# Nanobody variants against ATP synthase subunit delta

The target is ATP synthase subunit delta from Vulcanimicrobiota bacterium: MANETLARRYAQAVFSLAQEQGVVDRVGRDLETLRDAILLDAQTRAFFVAPVIDRKGKECALTASFSGKTEELALHAVLLLVRKRREPLLAEVVKQYGELEMQARGARPLTITSALELSPRQLDELVKELEQHYATHFEVKHKVDPQLIGGVRIMMGDRRIDGSVAGRLDELSRVLFGATT

The starting binder is a nanobody (VHH): QVQLQESGGGLVQAGGSLRLSCTTSGRTDSLYVVSWFRQAPGEEREFVGAIRWYSGYTYYADSVKGRFTISRDNAKNTFYLQMNSLKTEDTAVYYCAASNSYSFYGRERYYDYWGQGTQVTVSS

The predicted pose of the binder on its target:
């Protein structure tokens, strides 16, 4: 959606500055800390997103709470969202920053959904085959969906893996289930 | 259900080397990734590197890339962090962590099991 694109722009700007300062990992951790501190508590979230509260008041409160406790760049990114009236983007900015970190370490997101639980060994063998086929490295999320009709569903980001690869991986999955019993 | 225990920490001069061990026990067949983190005094835990349990793929933080190596002893469910060319800024408590979740390597919140830590002190 349009909000994801705008959030990506903020995340990219923060990420680029964090790279220049050599603090990419620290900024990412501190962005997640700030997101959780602000958004998981209902009263704090309501204060943060409320359009009627003065921006300067929000900035002062955030600075008083987090200055000296997080990387300055992470706090300044949150303050920039307040200054621009983009407070609702905080969660998406943090998510997009994490995806930029993943890309920088040469990885792509992979989601595997299966009807039955897969062991870590089975998952790693399946991921190894996908990595060889796509010549890329994956960071994997595994879900079990008992309603899934047959085999596995594999998503690389938002794109489903094509049928020829899916068919080979379904065959490998069936062999792994049989071979490991 | 998984237990992790670090060993091998100690005092070393700058430019020297140490090897840390992480021994895993319990229901280790549920694990996907093992990672090393470190925490200097007054700082938060910092990602050092990770290894995937079965494939052996490794990934390292930029601050240690080229100096640190993670490896596995398949026979003993033991993981190693070989630290070479040590610097005084490498002084920290080093933690082994493990996850049965397949989420991102560089965040401590994605790791379900932690060791108690082992101190590494690098003197100038």
């Amino acid at each position: 959606m349009a909000n994801e694109t705008l959030a990506r722009r903020y995340a990219q700007a923060v990420f680029s500055l964090a790279q220049e300062q050599g603090v990419v990992d620290r900024v990412g951790r501190d962005l997640e800390t700030l997101r959780d501190a602000i958004l998981l508590d209902a009263q704090t979230r309501a204060f943060f997103v409320a359009p009627v509260i003065d921006r300067k008041g929000k900035e002062c409160a955030l600075t008083a709470s987090f200055s000296g406790k997080t990387e300055e760049l992470a706090l300044h990114a949150v303050l920039l969202l307040v200054r621009k009236r983009r407070e609702p983007l905080l969660a998406e900015v943090v998510k997009q920053y994490g995806e930029l970190e993943m890309q920088a370490r040469g990885a792509r997101p992979l989601t595997i959904t299966s009807a039955l639980e897969l062991s870590p060994r089975q998952l790693d063998e399946l991921v190894k085959e996908l990595e060889q086929h796509y010549a890329t490295h994956f960071e994997v999320k595994h879900k079990v969906d008992p309603q899934l009709i047959g085999g596995v569903r594999i998503m690389m980001g938002d794109r489903r893996i094509d049928g020829s690869v899916a068919g080979r991986l379904d065959e490998l999955s069936r062999v792994l289930f049989g071979a490991t019993t | 259900q998984v237990q992790l225990q670090e060993s091998g920490g100690g005092l070393v001069q700058a430019g020297g080397s140490l090897r840390l061990s992480c021994t895993t026990s319990g229901r280790t067949d549920s694990l996907y990734v093992v990672s090393w983190f470190r925490q200097a005094p007054g700082e938060e835990r910092e990602f050092v590197g990770a290894i995937r349990w079965y494939s052996g793929y490794t990934y390292y933080a930029d601050s240690v890339k080229g100096r640190f190596t993670i490896s596995r002893d398949n026979a003993k469910n033991t993981f190693y962090l070989q630290m070479n060319s040590l610097k005084t800024e490498d002084t920290a408590v080093y933690y082994c962590a493990a996850s049965n979740s397949y989420s991102f390597y560089g965040r401590e919140r994605y790791y379900d099991y932690w060791g108690q830590g082992t101190q590494v002190t690098v003197s100038s």

The target site combines helical stretches around Asp25, Glu101 and Asp124 with a strand running from Phe138 to His142 and neighbouring loops. Numbering is sequential along each chain and follows no antibody scheme.

Structures and outcomes are computed rather than measured, with each effect drawn from comparing predicted complexes. Every variant edits the current lead, the best binder so far, and is compared with it.

## Arginine 52 to serine, tyrosine 57 to aspartate

Here the two CDR2 edits lower predicted binding. They remove a positive charge and an aromatic ring while adding an acid. Neither this variant nor the starting design is placed reliably on the target, so contacts cannot explain the loss.

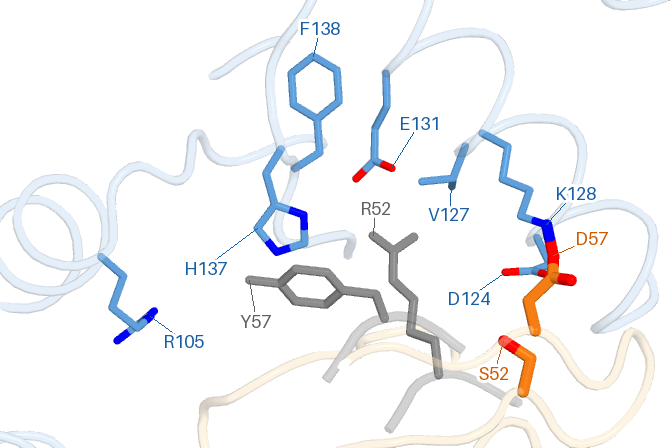
Arginine 52 to serine and tyrosine 57 to aspartate near target Glu131 and His137, with old side chains gray, new ones orange and target residues blue. Each close-up shows one of several predicted models, with close polar atoms joined by dashes; a bond that most other predictions lack is treated as absent in the text.

## Arginine 52 to glutamate, tyrosine 105 to arginine

Adding these edits to the binder should make binding weaker. One reverses a charge in CDR2, and the other puts a positive charge in place of a CDR3 ring. The binding geometry is uncertain, and either could be responsible.

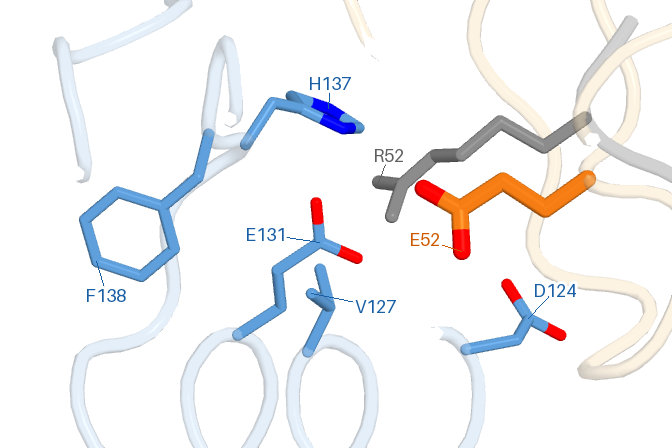
Arginine 52 to glutamate, with target Asp124, Val127 and Glu131.

## Tyrosine 59 to leucine, arginine 107 to leucine, arginine 109 to threonine

Carrying these edits, the binder forms a weaker predicted interaction than the current lead. CDR3 loses two arginines that could pair with target acids, though there is no dependable structure to confirm that explanation.

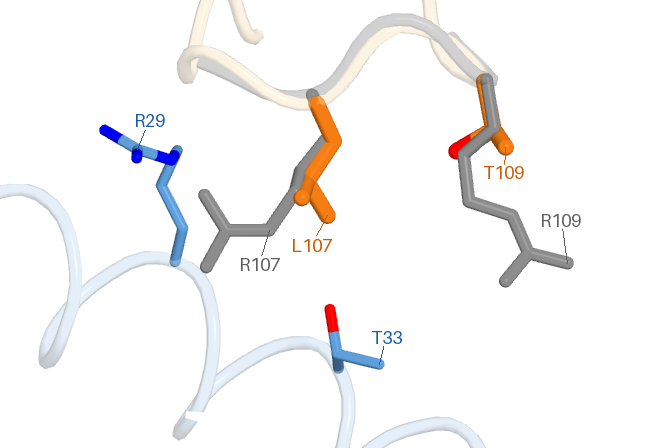
Arginine 107 to leucine and arginine 109 to threonine near target Arg29 and Thr33, with the old binder overlaid on the new pose.

## Serine 30 to alanine, arginine 52 to serine, arginine 107 to lysine

With an edit in each CDR, the binder is expected to bind less tightly. Lysine preserves the charge at 107, whereas serine removes it at 52. The contacts remain unresolved.

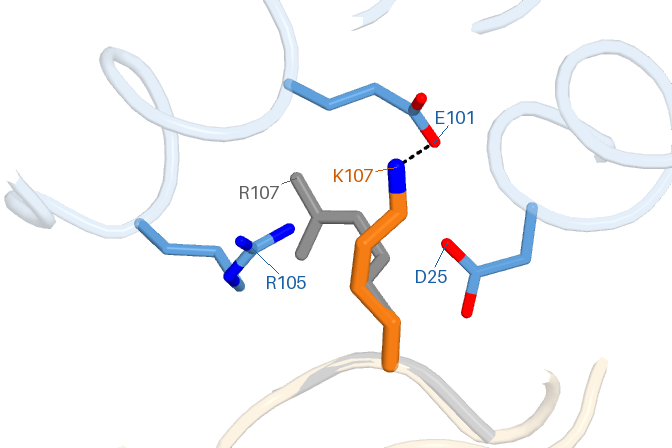
Arginine 107 to lysine near target Asp25, Glu101 and Arg105, with the old binder overlaid on the new pose.

## Arginine 52 to leucine, tyrosine 57 to asparagine

Here the pair lowers modelled binding. CDR2 trades a charge for a hydrophobic group and a ring for a small amide. No trustworthy placement shows which matters more.

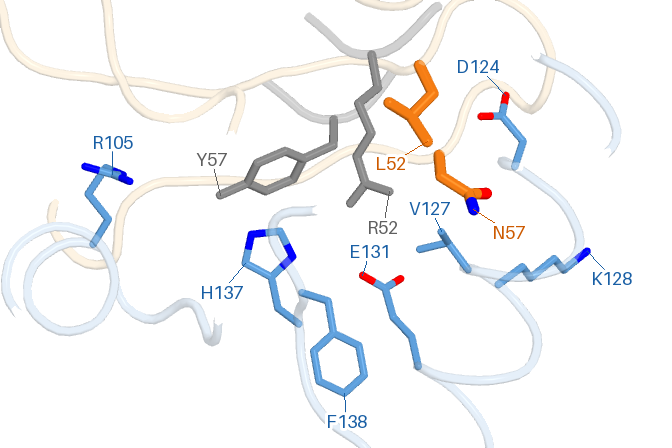
Arginine 52 to leucine and tyrosine 57 to asparagine, with target Val127, Glu131 and His137.

## Tyrosine 32 to arginine, tyrosine 54 to valine, phenylalanine 104 to tyrosine

Adding these three edits should weaken binding. Losing two aromatic rings may cost the binder packing surface, but the complex is too uncertain to tell.

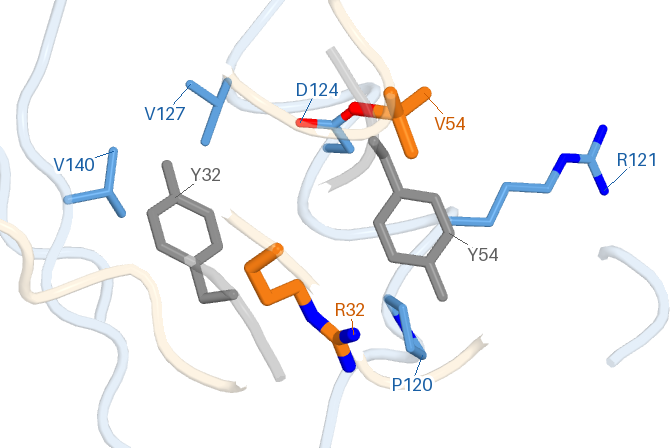
Tyrosine 54 to valine and tyrosine 32 to arginine, with target Pro120, Arg121 and Asp124.

## Tyrosine 54 to aspartate, arginine 107 to tyrosine

Carrying this pair, the binder is predicted to hold the target more weakly than the current lead does. Both edits make it more negative, which may suit the site's acids poorly, although no contacts can be assigned.

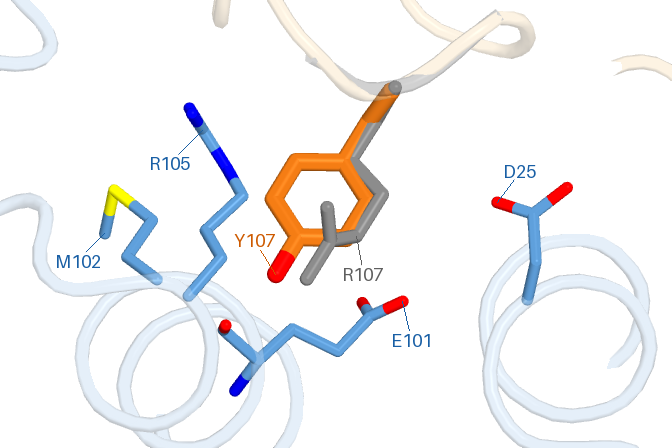
Arginine 107 to tyrosine near target Glu101, Met102 and Arg105, with the old binder overlaid on the new pose.

## Tyrosine 32 to leucine, tyrosine 59 to tryptophan

With these edits, the binder is expected to bind about as tightly. It now takes a defined position, with its Leu32 against target Pro120 and its Trp59 packing against and hydrogen bonding to target His137. These plausible contacts bring no clear gain, so the starting design remains the current lead.

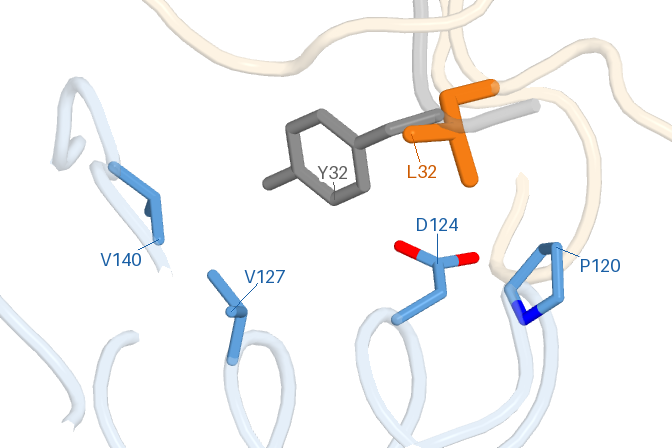
Tyrosine 32 to leucine, with target Pro120 and Asp124.

## Arginine 52 to aspartate, tyrosine 59 to asparagine

Here the edits reduce computed binding. Both shorten CDR2 side chains, and one reverses a charge. Without a reliable complex, the cause stays open.

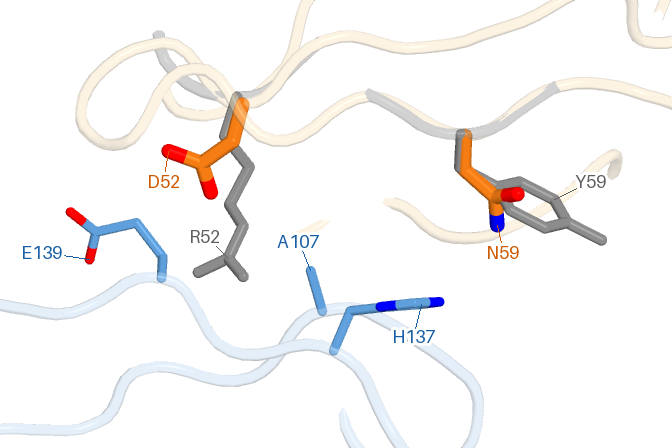
Arginine 52 to aspartate and tyrosine 59 to asparagine near target His137 and Glu139, with the old binder overlaid on the new pose.

## Tyrosine 54 to arginine, tyrosine 110 to phenylalanine

Adding this pair should make binding weaker. The binder gains a positive charge at 54 and loses a hydroxyl at 110. Its placement is unsettled, but extra positive charge appears to be no guarantee of improvement.

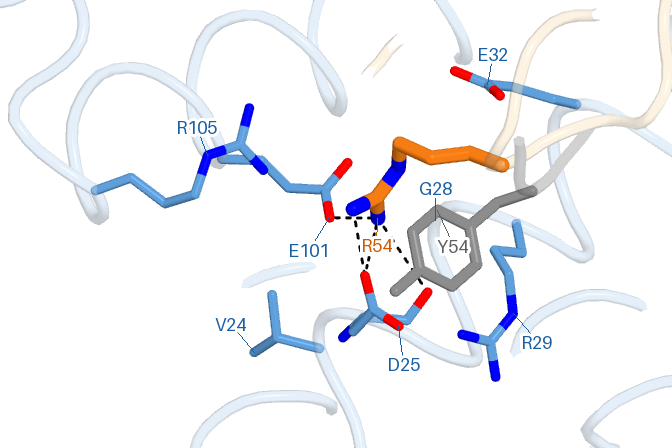
Tyrosine 54 to arginine near target Asp25, Glu32 and Glu101, with the old binder overlaid on the new pose.

## Serine 103 to tryptophan, arginine 107 to methionine, arginine 109 to tyrosine

Carrying these edits, the binder falls below the current lead in predicted affinity. CDR3 becomes more hydrophobic and less positive, perhaps a poor match for a charged site, though no firm contacts support this.

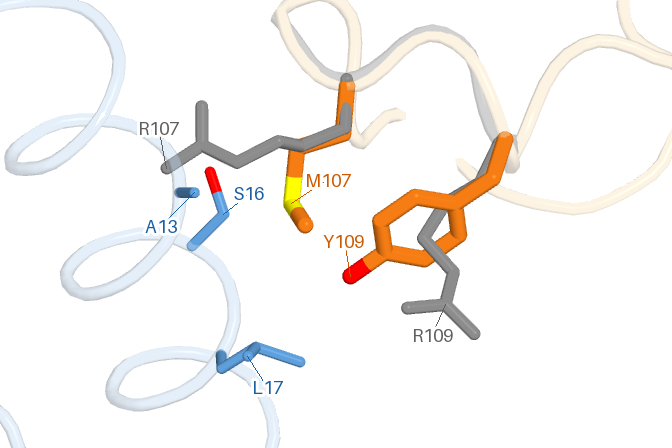
Arginine 107 to methionine and arginine 109 to tyrosine near target Ala13, Ser16 and Leu17, with the old binder overlaid on the new pose.

## Arginine 52 to leucine, serine 55 to histidine

With these CDR2 edits, the binder is expected to bind less tightly. Its contacts are again uncertain. Every variant replacing Arg52 has fared worse, suggesting that the arginine is useful, although it never changes alone.

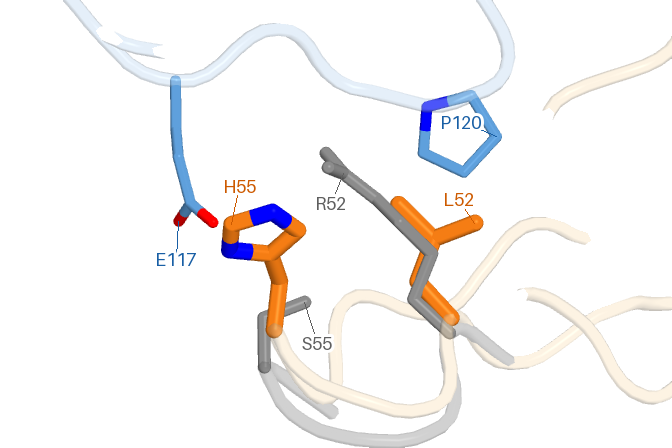
Arginine 52 to leucine and serine 55 to histidine near target Glu117 and Pro120, with the old binder overlaid on the new pose.

## Tyrosine 105 to glycine, arginine 109 to serine

Here the two CDR3 edits raise predicted binding, and the variant becomes the current lead. The binder settles into a defined position, yet its Gly105 only grazes target Arg105 and Glu139, and its Ser109 has no consistent partner. Direct contacts explain little; removing bulk or adding flexibility may let the loop fit.

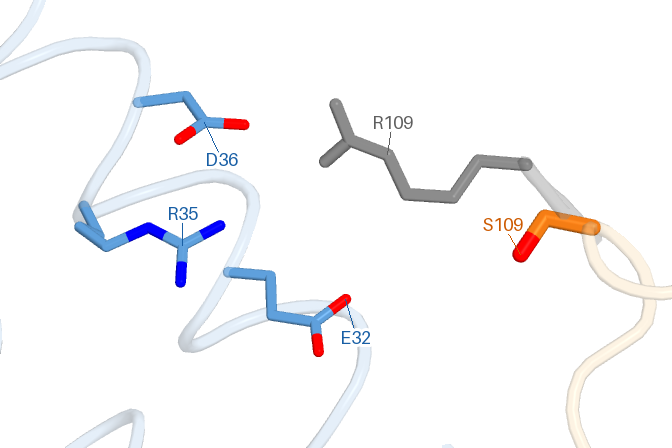
Arginine 109 to serine, with target Glu32, Arg35 and Asp36.

## Leucine 31 to asparagine, valine 33 to proline, serine 109 to arginine

Adding these edits should make binding tighter, and all three carry forward. The restored Arg109 forms a salt bridge with target Glu32, which serine did not engage. Binder Asn31 only brushes target Pro120, as leucine did, and position 33 still makes no lasting contact.

Elsewhere, binder Tyr59 gains hydrogen bonds to target Arg105 and Glu139, while some packing by binder Tyr32, Phe104 and Arg107 is lost. The salt bridge is a likely contributor, but the CDR1 edits could also help through loop shape.

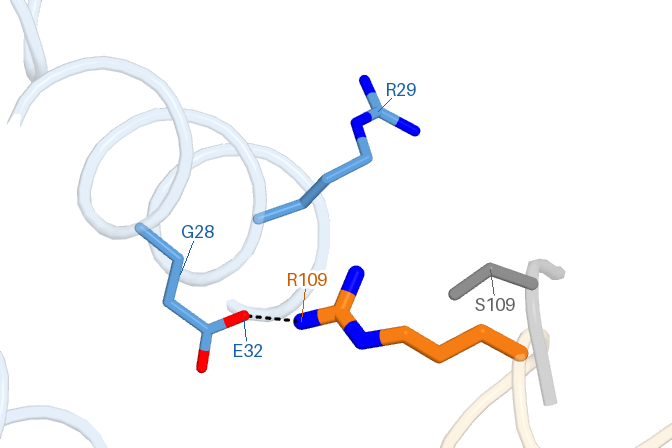
Serine 109 to arginine, with target Gly28, Arg29 and Glu32.

## Serine 55 to arginine, tyrosine 59 to histidine

Carrying this pair, the binder forms a far weaker predicted interaction than the current lead. Before the edits, the backbone of its Ser55 hydrogen bonds to target Asp124, and its Tyr59 packs against and hydrogen bonds to target Arg105 and Glu139. Afterwards, the binder cannot be placed reliably. Arginine may crowd a close approach, or histidine may lack tyrosine's reach.

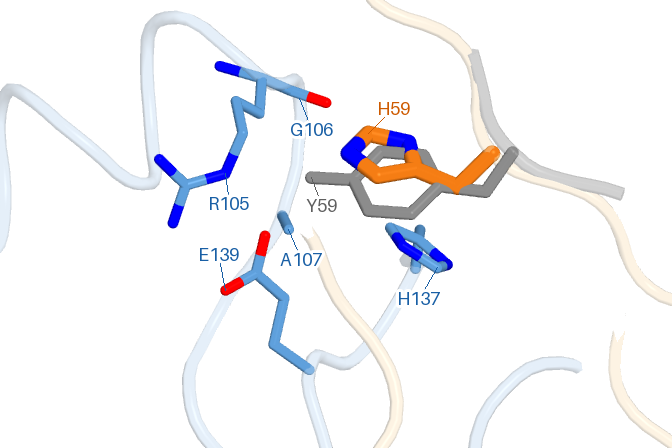
Tyrosine 59 to histidine near target Arg105, His137 and Glu139, with the variant overlaid on the earlier design's pose.

## Tyrosine 59 to valine, arginine 107 to tryptophan

With these edits, the binder is expected to bind less tightly. Val59 rests against target His137 but loses tyrosine's hydrogen bonds. Trp107 lies against target Asp25, Glu101, Met102 and Arg105, removing a close approach of positive charges but giving up salt bridges to Glu32 and Glu101.

Binder Glu108 and Arg109 gain salt bridges, while Tyr110 loses its hydrogen bond to target Glu139. The new contacts apparently fail to repay the lost polar ones, and the current lead stands.

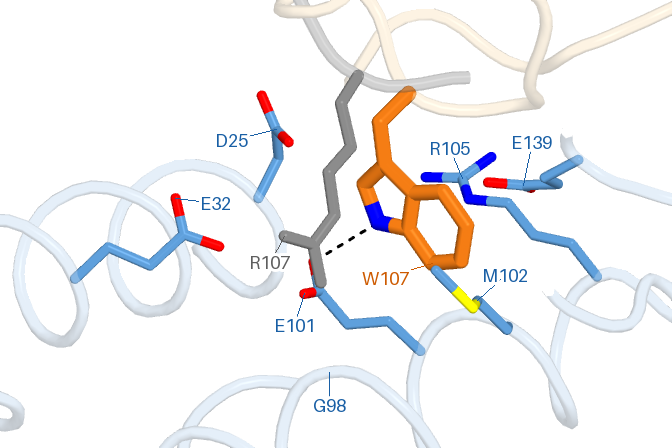
Arginine 107 to tryptophan, with target Asp25, Glu101, Met102 and Arg105.

## Serine 30 to glycine, glutamate 108 to proline

Here the edits raise predicted binding greatly, giving a new current lead. Neither old residue has a stable target contact, whereas Pro108 packs against target Asp25 and Gly30 lightly touches target Pro120. Proline may stiffen CDR3 while removing a negative charge near an acidic patch, though its effect is not isolated.

The binder's framework also gains contacts: Glu44 meets target Gly22 and hydrogen bonds to the Val24 backbone, and Phe47 rests on target Arg105. Binder Tyr59 gives up its hydrogen bonds to the target's Arg105 and Glu139 side chains, so those appear dispensable.

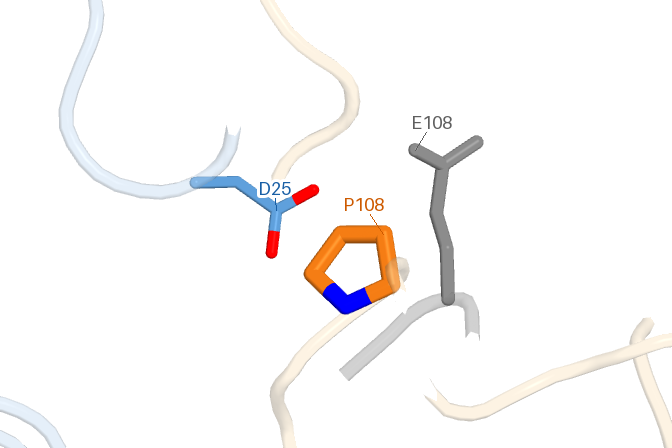
Glutamate 108 to proline, with target Asp25.

## Aspartate 29 to phenylalanine, tyrosine 57 to threonine

Adding this pair should make binding weaker, and neither edit is kept. Tyr57 packs against target Glu131 and His137 and hydrogen bonds to the histidine, while the shorter Thr57 only skims Lys128 and Glu131. Phe29 loses aspartate's marginal contact with target Pro120.

Binder Tyr110 also lets go of target Glu32, and Tyr59 stops packing against target Arg105. Losing the ring at 57 plausibly contributes, and new packing by binder Ser55 and Tyr102 seems insufficient to compensate.

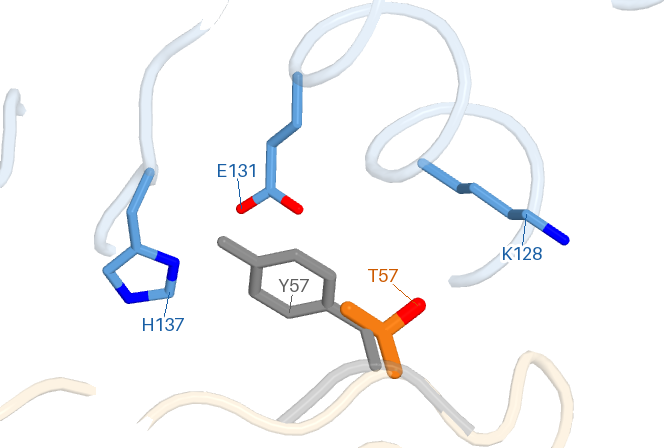
Tyrosine 57 to threonine, with target Lys128, Glu131 and His137.

## The resulting design

The best design carries serine 30 to glycine, leucine 31 to asparagine, valine 33 to proline, tyrosine 105 to glycine and glutamate 108 to proline. Its interface is modelled with confidence, and it is predicted to bind far better than the start.

Its sequence is: QVQLQESGGGLVQAGGSLRLSCTTSGRTDGNYPVSWFRQAPGEEREFVGAIRWYSGYTYYADSVKGRFTISRDNAKNTFYLQMNSLKTEDTAVYYCAASNSYSFGGRPRYYDYWGQGTQVTVSS

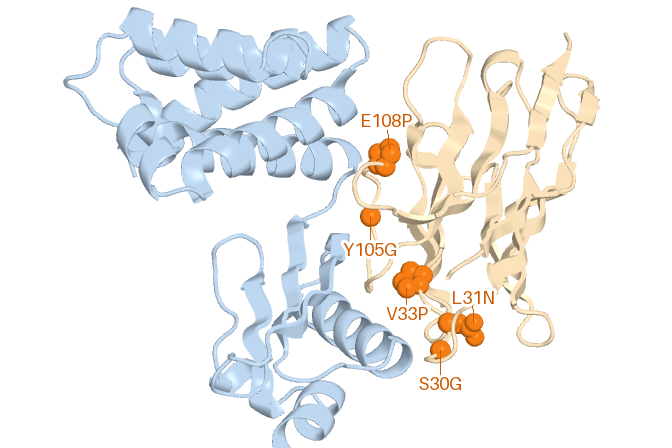
The whole final complex, with the target pale blue, the binder pale orange and side chains that differ from the start as orange spheres.

## What this target wants from a binder

The predictions favor CDR3 arginines facing the target's acidic helices. Binder Arg107 pairs with target Glu101, Arg109 pairs with Asp25, Glu32 and Glu101, and Tyr110 hydrogen bonds to Glu32. In the same loop, Tyr102 and Phe104 supply aromatic packing and bond backbone to backbone with target His142 and Val140, respectively. Glycine at binder position 105 and proline at 108 accompany gains, possibly by shaping this loop.

In CDR2, the predictions favor Arg52, which forms a salt bridge with target Glu131, and large aromatics: Tyr54 against target Pro120, Arg121 and Asp124, Tyr57 against His137, and Tyr59 against Arg105 and His137. A small residue at binder position 55 may help the backbone reach target Asp124. Framework Glu44 and Phe47 extend the interface to target Arg26 and Arg105.

The predictions argue against replacing binder Arg52 or Arg107, removing the rings at 54 or 57, or shrinking Tyr59. Because every variant combines edits, each of these preferences remains an inference.